The starting design is an antibody Fv modelled against a lumazine-binding protein from Alphaproteobacteria. Its heavy chain (HC) lays CDR-H3 across the target's strands and reaches the edge of a helix, where the light chain (LC) also rests. Every binding verdict here comes from a predicted interface, so structures and outcomes alike are computed, not measured.

Target: MALDISHAPAGLTQAVTRYFDALYFCDTDLLQRVFHPAASLFDADDGRIFADPISCYHDTILRRSPPAALNAPREDEILFVDLLSDAAATVKVRVRIHNNRFSDHLMFAHDGSEWRIVAKLWHLDEVAADA

Starting design: VH: QITLKESGPTLVKPTQTLTLTCTVSGFDLKIRYLNWIRQPPGKALEWLGVIITEKEAYYNAAFMSRLTITKDNSKNQVVLTMNNMDPVDTATYYCARTSVRFENRILDYWGQGTLVTVSS VL: DIQMTQSPSSLSASVGDRVTITCKASQDIYTALAWYQQKPGKAPKLLIYDARRLDTGVPDRFSGSGYGTDFTFTISSLQPEDIATYFCQQGLSYPLTFGQGTKLEIK

The predicted pose of the binder on its target:
């Protein structure tokens, strides 16, 4: 059941904003701040499950042409927040990276100071046919 | 089951236009990039180009003056057209799908290939 | 264009041997490298992506390493079914480019 985003903890929505900025600017410092170092990213494709540690995604971000450098369209959106407690949540987002539109389920945990992503499950929804 | 299948095999005469169709199933062509690659007998693979959307493609500069790739999502087809064929263009031609990990441009599924022979 | 130079061009080894193939990029490609296996008369099959990660279902005797310009592909204990030509491919930028291949034969 999707929750009203207006009731999400402010620290959680700030962490999601850091995630969006990390992707748009290819900012590895923001990426390291918002992801837990033991985090993994998962997708399912063609009957197979892929698991990438955050270190692999860090390398991807390092070599990616930043959408910001090309003034690419930005389509960040929080779709719902599901709280397990004041220290655990899942957030569904949409994000556009160049021509590719993704949906992510971001699992967050709070370490006493900040919300951190401990797992990401992602899916390619659409390739945009702009211009 | 994911499948990519090239039309052919094809015999063309020098100067003629080659048309190859890659028919796909088992995935949504609308959200996937398809590549054409060829392999001349006993030689390395050569990337020809990729079609991203029905409007957007990138071509190898060596071939772009005579190469067109089109995509018809409703028919699950990608079409290669190569003008002014020459005997050196004799090769096995493959279509291949790009993985959703676009930054790596990995070719995760390939068709079986189709032989194109260019001779008089 | 990014040139991929692969060596050796051919290799003959015995079952159980350790086999090493190298691939060199003409410029920094970070980890944007894949290795393919092509058996005679067949399409290439993806073995390794991101320089080091095995595709699903690939036996663990296959491995890859490297970063930047110098990359290595290894078969730790050669099996009879590993007879094939092996190619590296850079995926950093278009045009995609391939190594010229290493033909692997059993003694």
């Amino acid at each position: 059941m999707a929750l009203d985003i207006s009731h999400a903890p402010a620290g959680l929505t700030q962490a999601v904003t850091r995630y969006f900025d990390a992707l748009y600017f290819c900012d590895t410092d923001l990426l390291q701040r918002v992801f837990h170092p033991a985090a993994s990213l998962f997708d399912a494709d063609d009957g197979r499950i892929f698991a990438d540690p955050i270190s692999c995604y860090h390398d991807t971000i390092l070599r990616r042409s930043p959408p910001a450098a090309l003034n690419a369209p930005r389509e960040d959106e929080i779709l719902f927040v599901d709280l397990l407690s004041d220290a655990a949540a899942t957030v569904k987002v949409r994000v556009r990276i160049h021509n590719n539109r993704f949906s992510d389920h971001l699992m967050f945990a709070h370490d006493g100071s900040e919300w951190r992503i401990v797992a990401k499950l992602w899916h390619l929804d659409e390739v945009a046919a702009d211009a | 089951q994911i499948t990519l299948k090239e039309s052919g095999p094809t015999l063309v005469k020098p100067t003629q236009t080659l048309t190859l169709t890659c028919t796909v199933s088992g995935f949504d062509l609308k959200i996937r990039y398809l590549n054409w690659i060829r392999q001349p007998p006993g030689k390395a693979l050569e990337w020809l180009g990729v079609i991203i959307t029905e409007k957007e493609a990138y071509y190898n500069a060596a071939f772009m003056s005579r190469l067109t790739i089109t995509k018809d999502n409703s028919k699950n087809q990608v079409v290669l057209t190569m003008n002014n064929m020459d005997p050196v263009d004799t090769a096995t031609y493959y279509c291949a799908r790009t993985s959703v990990r676009f930054e790596n441009r990995i070719l995760d599924y390939w068709g079986q290939g189709t032989l194109v022979t260019v001779s008089s | 264009d990014i040139q991929m130079t692969q060596s050796p061009s051919s290799l003959s080894a015995s079952v159980g041997d350790r086999v090493t193939i190298t691939c060199k990029a003409s410029q920094d490609i970070y980890t944007a490298l894949a290795w393919y296996q092509q058996k005679p008369g067949k399409a290439p099959k993806l073995l390794i992506y991101d320089a080091r990660r095995l595709d699903t279902g690939v036996p663990d005797r296959f491995s890859g390493s490297g970063y930047g310009t110098d990359f290595t592909f290894t078969i730790s204990s050669l099996q009879p079914e590993d007879i094939a030509t092996y190619f590296c491919q850079q995926g950093l930028s278009y045009p995609l480019t391939f190594g010229q291949g290493t033909k692997l034969e059993i003694k």

Residues are numbered sequentially along each chain. Each trial modifies the baseline, the best design so far.

## Trial 1: HC E103T

HC Glu103, in CDR-H3, rests against target Thr60 and forms a salt bridge with Arg64. Does E103T outperform the baseline? No, it is predicted to underperform badly. Threonine only grazes Thr60, and is probably too short and too neutral to hold Arg64.

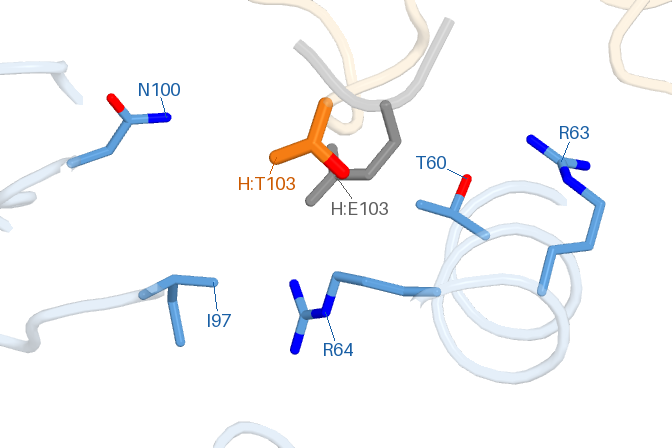
HC E103T near target Thr60 and Arg64, with the old side chain gray, the new one orange and target residues blue. The close-ups each come from a single predicted structure, whose polar contacts are dashed; some don't hold up in repeat predictions, and the text doesn't count them.

## Trial 2: HC I31L and E103R

HC Ile31 touches target Glu126, while HC Glu103 pairs with target Arg64. Is I31L plus E103R worth synthesizing for tighter binding? No, predicted binding is far worse. Leucine keeps its contact, but arginine puts a positive charge beside Arg64. Repulsion is plausible, though neither substitution is tested alone.

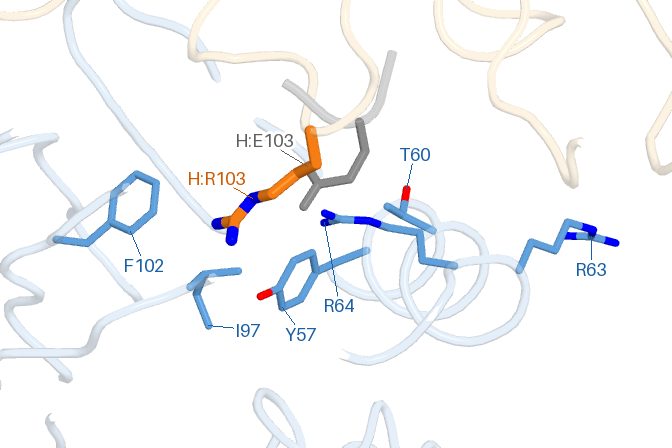
HC E103R near target Thr60, Arg63 and Arg64.

## Trial 3: HC F102L

HC Phe102 lies against target Asn100, Phe102 and Leu124. Would F102L be expected to raise or lower binding? Neither; it comes out about level, and phenylalanine stays. Leucine touches only Asn100, suggesting that the ring's other contacts add little.

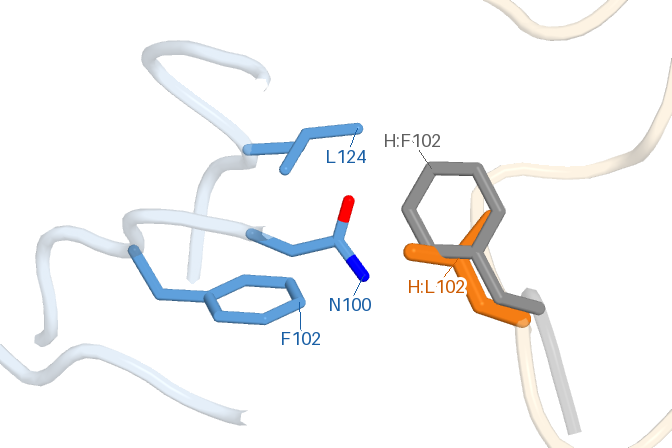
HC F102L beside target Asn100, Phe102 and Leu124.

## Trial 4: HC E103G

Does HC E103G, removing the side chain that meets target Thr60 and Arg64, compromise binding? Yes, severely, in the prediction. No reliable binding arrangement emerges, but three different replacements now point to the value of glutamate's negative charge.

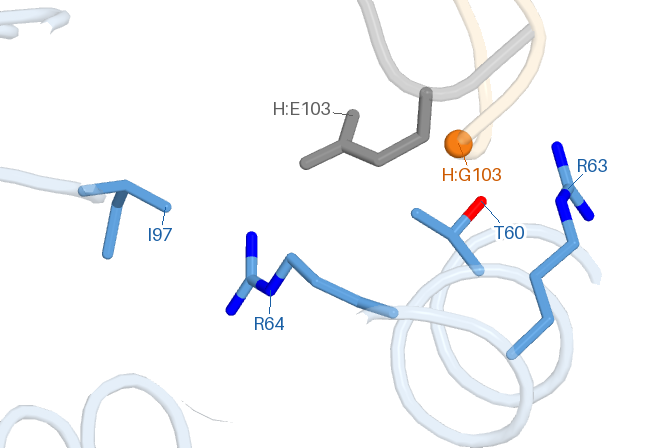
HC E103G overlaid on the baseline's pose, near target Thr60 and Arg64.

## Trial 5: HC R32Y

HC Arg32, in CDR-H1, forms a salt bridge with target Asp45. Can R32Y out-bind the baseline? No, it is predicted to fall far short. The antibody's placement becomes uncertain, perhaps because neutral tyrosine cannot replace the charge pair.

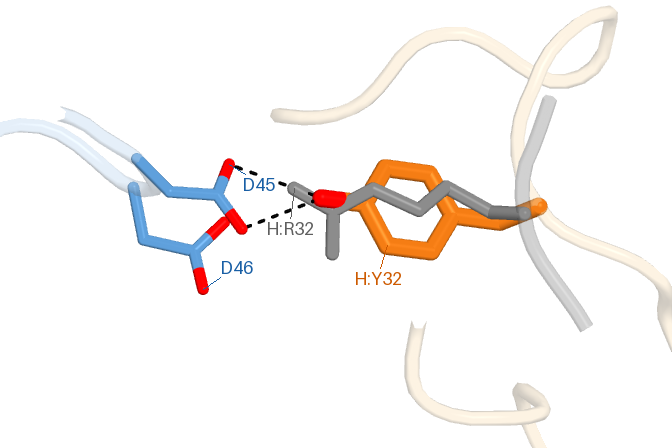
HC R32Y near target Asp45 and Asp46.

## Trial 6: LC D50S

LC Asp50, in CDR-L2, pairs with target Arg63. Does D50S outperform the baseline? No, its computed binding is weaker. Serine makes no lasting contact, so the missing salt bridge is the likely cost.

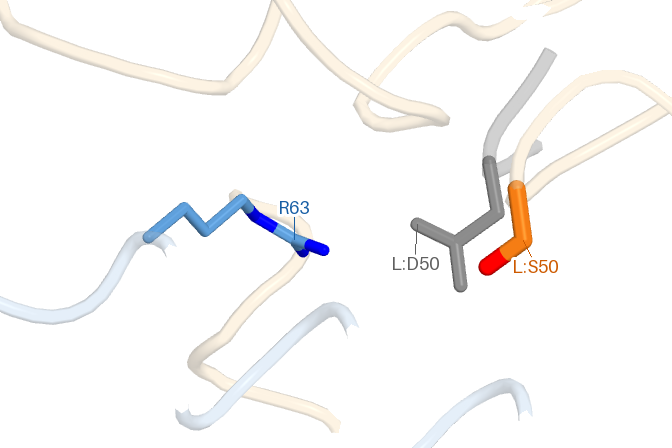
LC D50S beside target Arg63.

## Trial 7: HC I106D

HC Ile106 sits in CDR-H3 without consistently touching the target. Is I106D worth making for tighter binding? Likely yes: the prediction improves, and this becomes the baseline. Aspartate makes no steady contact either, but target Arg63 gains a backbone hydrogen bond with HC Glu103 and packing from LC Ala32. The benefit may be indirect, through how the loop settles.

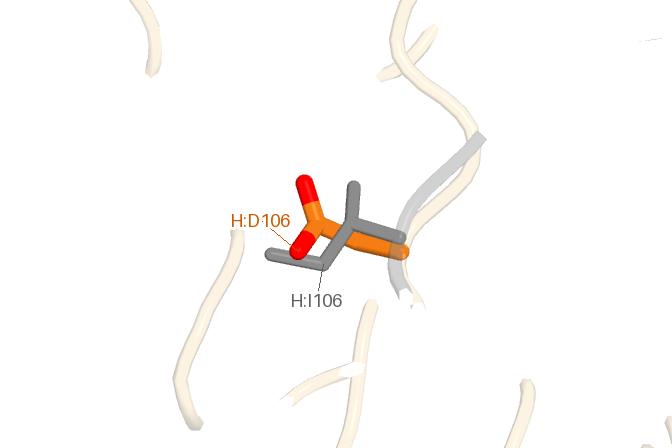
HC I106D, with no target residue close enough to draw.

## Trial 8: LC L92N

LC Leu92, in CDR-L3, leans on target Arg63. Should L92N raise or lower binding? Lower it, the prediction says. Asparagine only brushes Arg63, which also loses its contacts with LC Thr31 and Ala32. Nonpolar leucine probably supports the arginine's long side chain better.

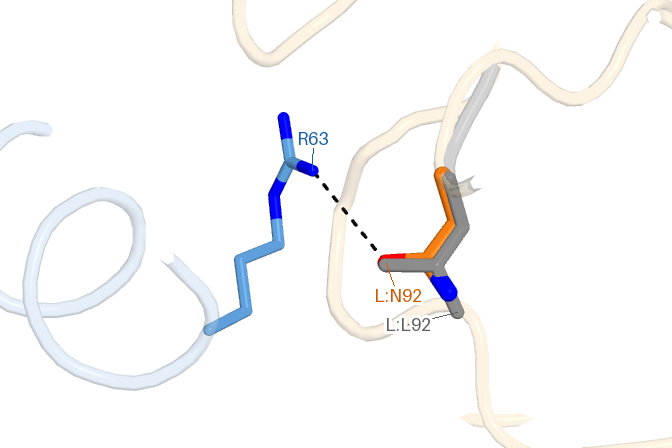
LC L92N beside target Arg63.

## Trial 9: HC R97Q and LC Y49F

HC Arg97 pairs with target Asp46, close to the like-charged Arg48. LC Tyr49, in the framework, touches target Phe50 and hydrogen-bonds to Asp52. Do R97Q and Y49F compromise binding? Yes, the predicted loss is large. Glutamine disengages, phenylalanine lacks the hydroxyl for Asp52 and only skims Phe50, and the antibody shifts. Either substitution could be responsible.

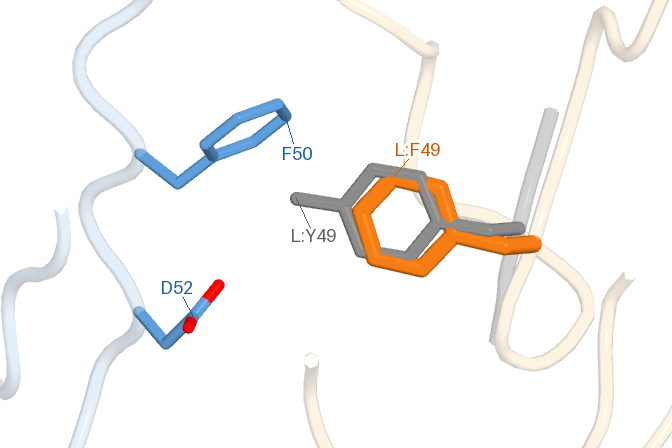
LC Y49F near target Phe50 and Asp52.

## Trial 10: LC Y30L

LC Tyr30, in CDR-L1, covers target Leu62 and Arg63. Can Y30L out-bind the baseline? No, it falls short in the model. Leucine touches the same residues, so the contacts leave the drop unexplained.

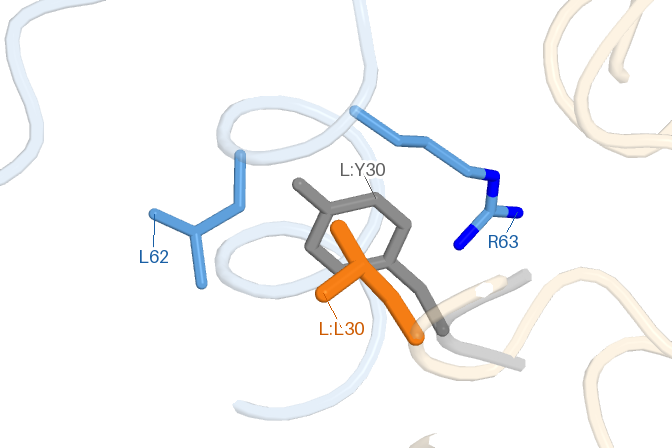
LC Y30L beside target Leu62 and Arg63.

## Trial 11: HC K30R

HC Lys30, in CDR-H1, just reaches target Val127. Does K30R outperform the baseline? No, they are predicted to perform alike, and lysine stays. Arginine keeps the charge and the glancing contact, so the target probably sees little difference.

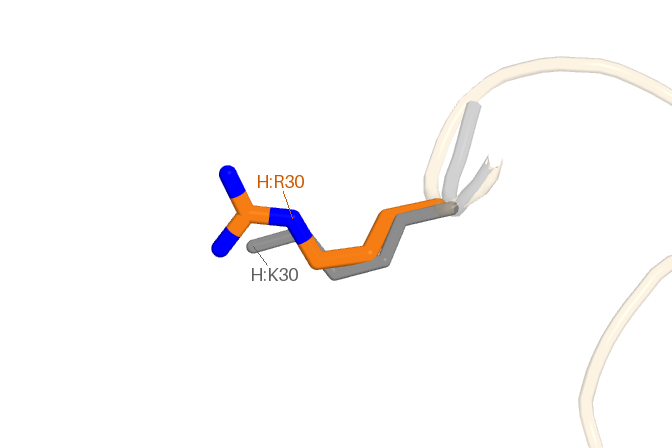
HC K30R, with no target residue near enough to show.

## Trial 12: HC N104H

HC Asn104, in CDR-H3, hydrogen-bonds to target Arg63. Is N104H worth synthesizing? No, it is expected to bind far worse. The modelled complex is too uncertain to read, though the bulkier ring may fit poorly here.

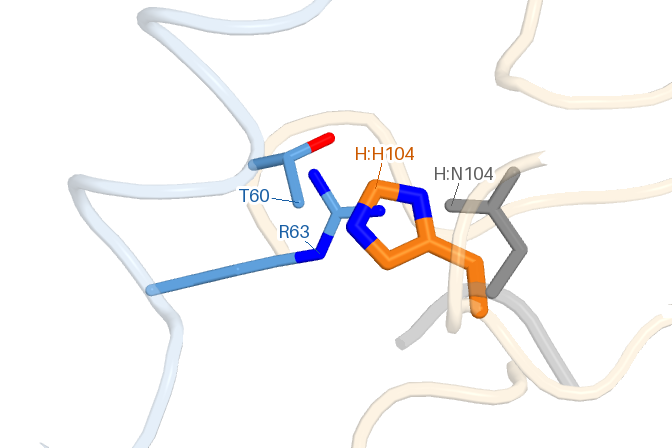
HC N104H overlaid on the baseline's pose, near target Thr60 and Arg63.

## Trial 13: HC R97F and LC T56L

HC Arg97 bridges to target Asp46, and LC Thr56 touches target Arg48. Would R97F with T56L raise or lower binding? Lower it sharply, by prediction, leaving no dependable structure. Both variants lacking Arg97 fare badly, which suggests its charge matters, although each carries a second substitution.

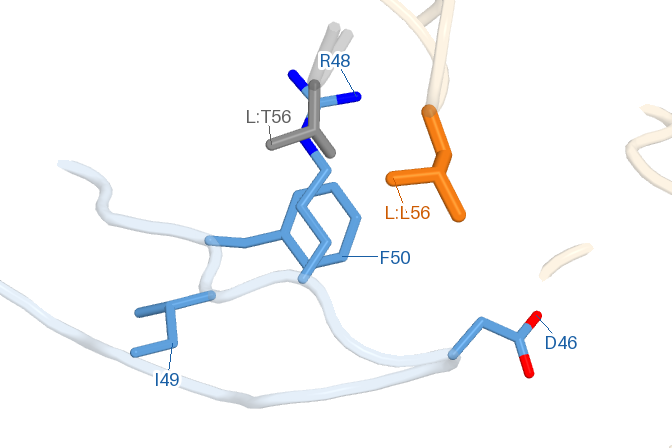
LC T56L near target Arg48 and Phe50.

## Trial 14: HC F102H

HC Phe102 still contacts target Asn100, Phe102 and Leu124. Does F102H compromise binding? No, it is a predicted improvement and joins the baseline. Histidine hydrogen-bonds to Asn100, while neighboring HC Arg101 gains contact with target Trp122. Given leucine's earlier tie, a polar partner seems more useful here than hydrophobic bulk.

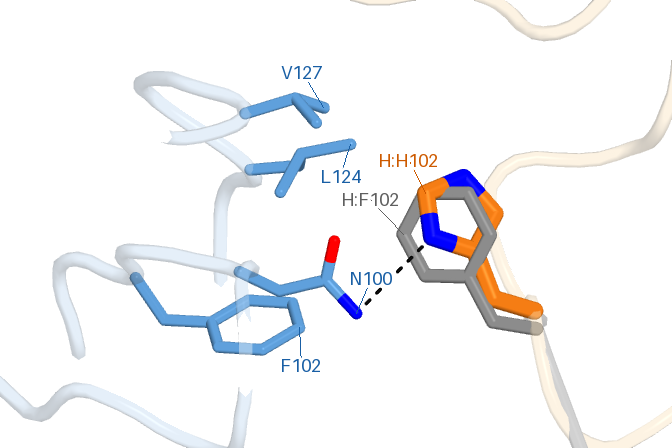
HC F102H beside target Asn100, Phe102 and Leu124.

## Trial 15: HC N104E

HC Asn104 retains its hydrogen bond to target Arg63. Can N104E out-bind the baseline? No, its predicted binding falls short. Glutamate forms a salt bridge with Arg63, but HC His102 loses its bond to target Asn100, and HC Glu103 leaves target Thr60. The longer side chain may unsettle its neighbors.

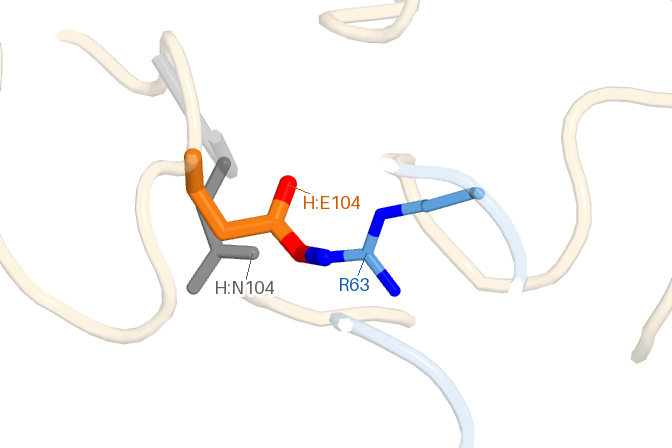
HC N104E beside target Arg63.

## Trial 16: HC L107F and LC T56Y

HC Leu107 has no regular target contact, while LC Thr56 hydrogen-bonds to target Arg48 and touches Phe50. Does L107F with T56Y outperform the baseline? Yes, it is predicted to, and both are kept. Phenylalanine stays off the target, while tyrosine lies against Arg48 and Phe50 without the hydrogen bond. HC Arg101 gains a salt bridge to target Asp52 as LC Asp55 loses one to target Arg48. Aromatic packing may help, but the credit cannot be divided.

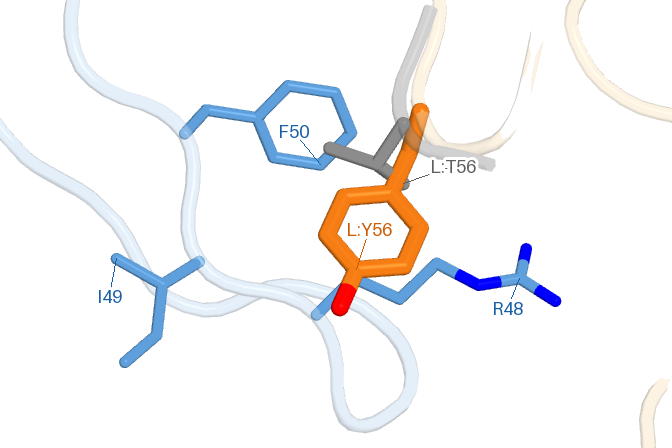
LC T56Y near target Arg48 and Phe50.

## What this target wants

The best design carries HC I106D, F102H and L107F with LC T56Y. It is predicted to bind far better than the start, with a confidently modelled interface.

Final design: VH: QITLKESGPTLVKPTQTLTLTCTVSGFDLKIRYLNWIRQPPGKALEWLGVIITEKEAYYNAAFMSRLTITKDNSKNQVVLTMNNMDPVDTATYYCARTSVRHENRDFDYWGQGTLVTVSS VL: DIQMTQSPSSLSASVGDRVTITCKASQDIYTALAWYQQKPGKAPKLLIYDARRLDYGVPDRFSGSGYGTDFTFTISSLQPEDIATYFCQQGLSYPLTFGQGTKLEIK

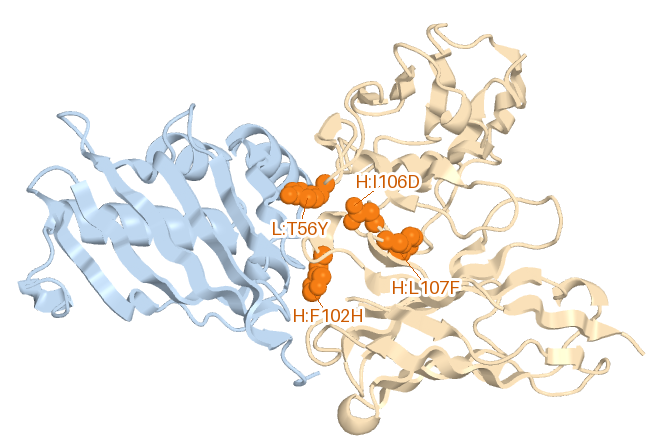
The final complex, with the target pale blue, the binder pale orange and side chains changed from the start as orange spheres.

The predictions favor matched charges: HC Glu103 against target Arg64, LC Asp50 against target Arg63, and HC Arg32, probably with HC Arg97, against the target's Asp45 and Asp46 patch. Around target Arg63, they also prefer a compact amide at HC 104, an aromatic ring at LC 30 and nonpolar leucine at LC 92.

They reward a hydrogen-bonding histidine at HC 102, aspartate just off the interface at HC 106, and aromatics at HC 107 and LC 56 taken together. They argue against removing or reversing the matched charges, and against enlarging HC Asn104, even to gain a salt bridge.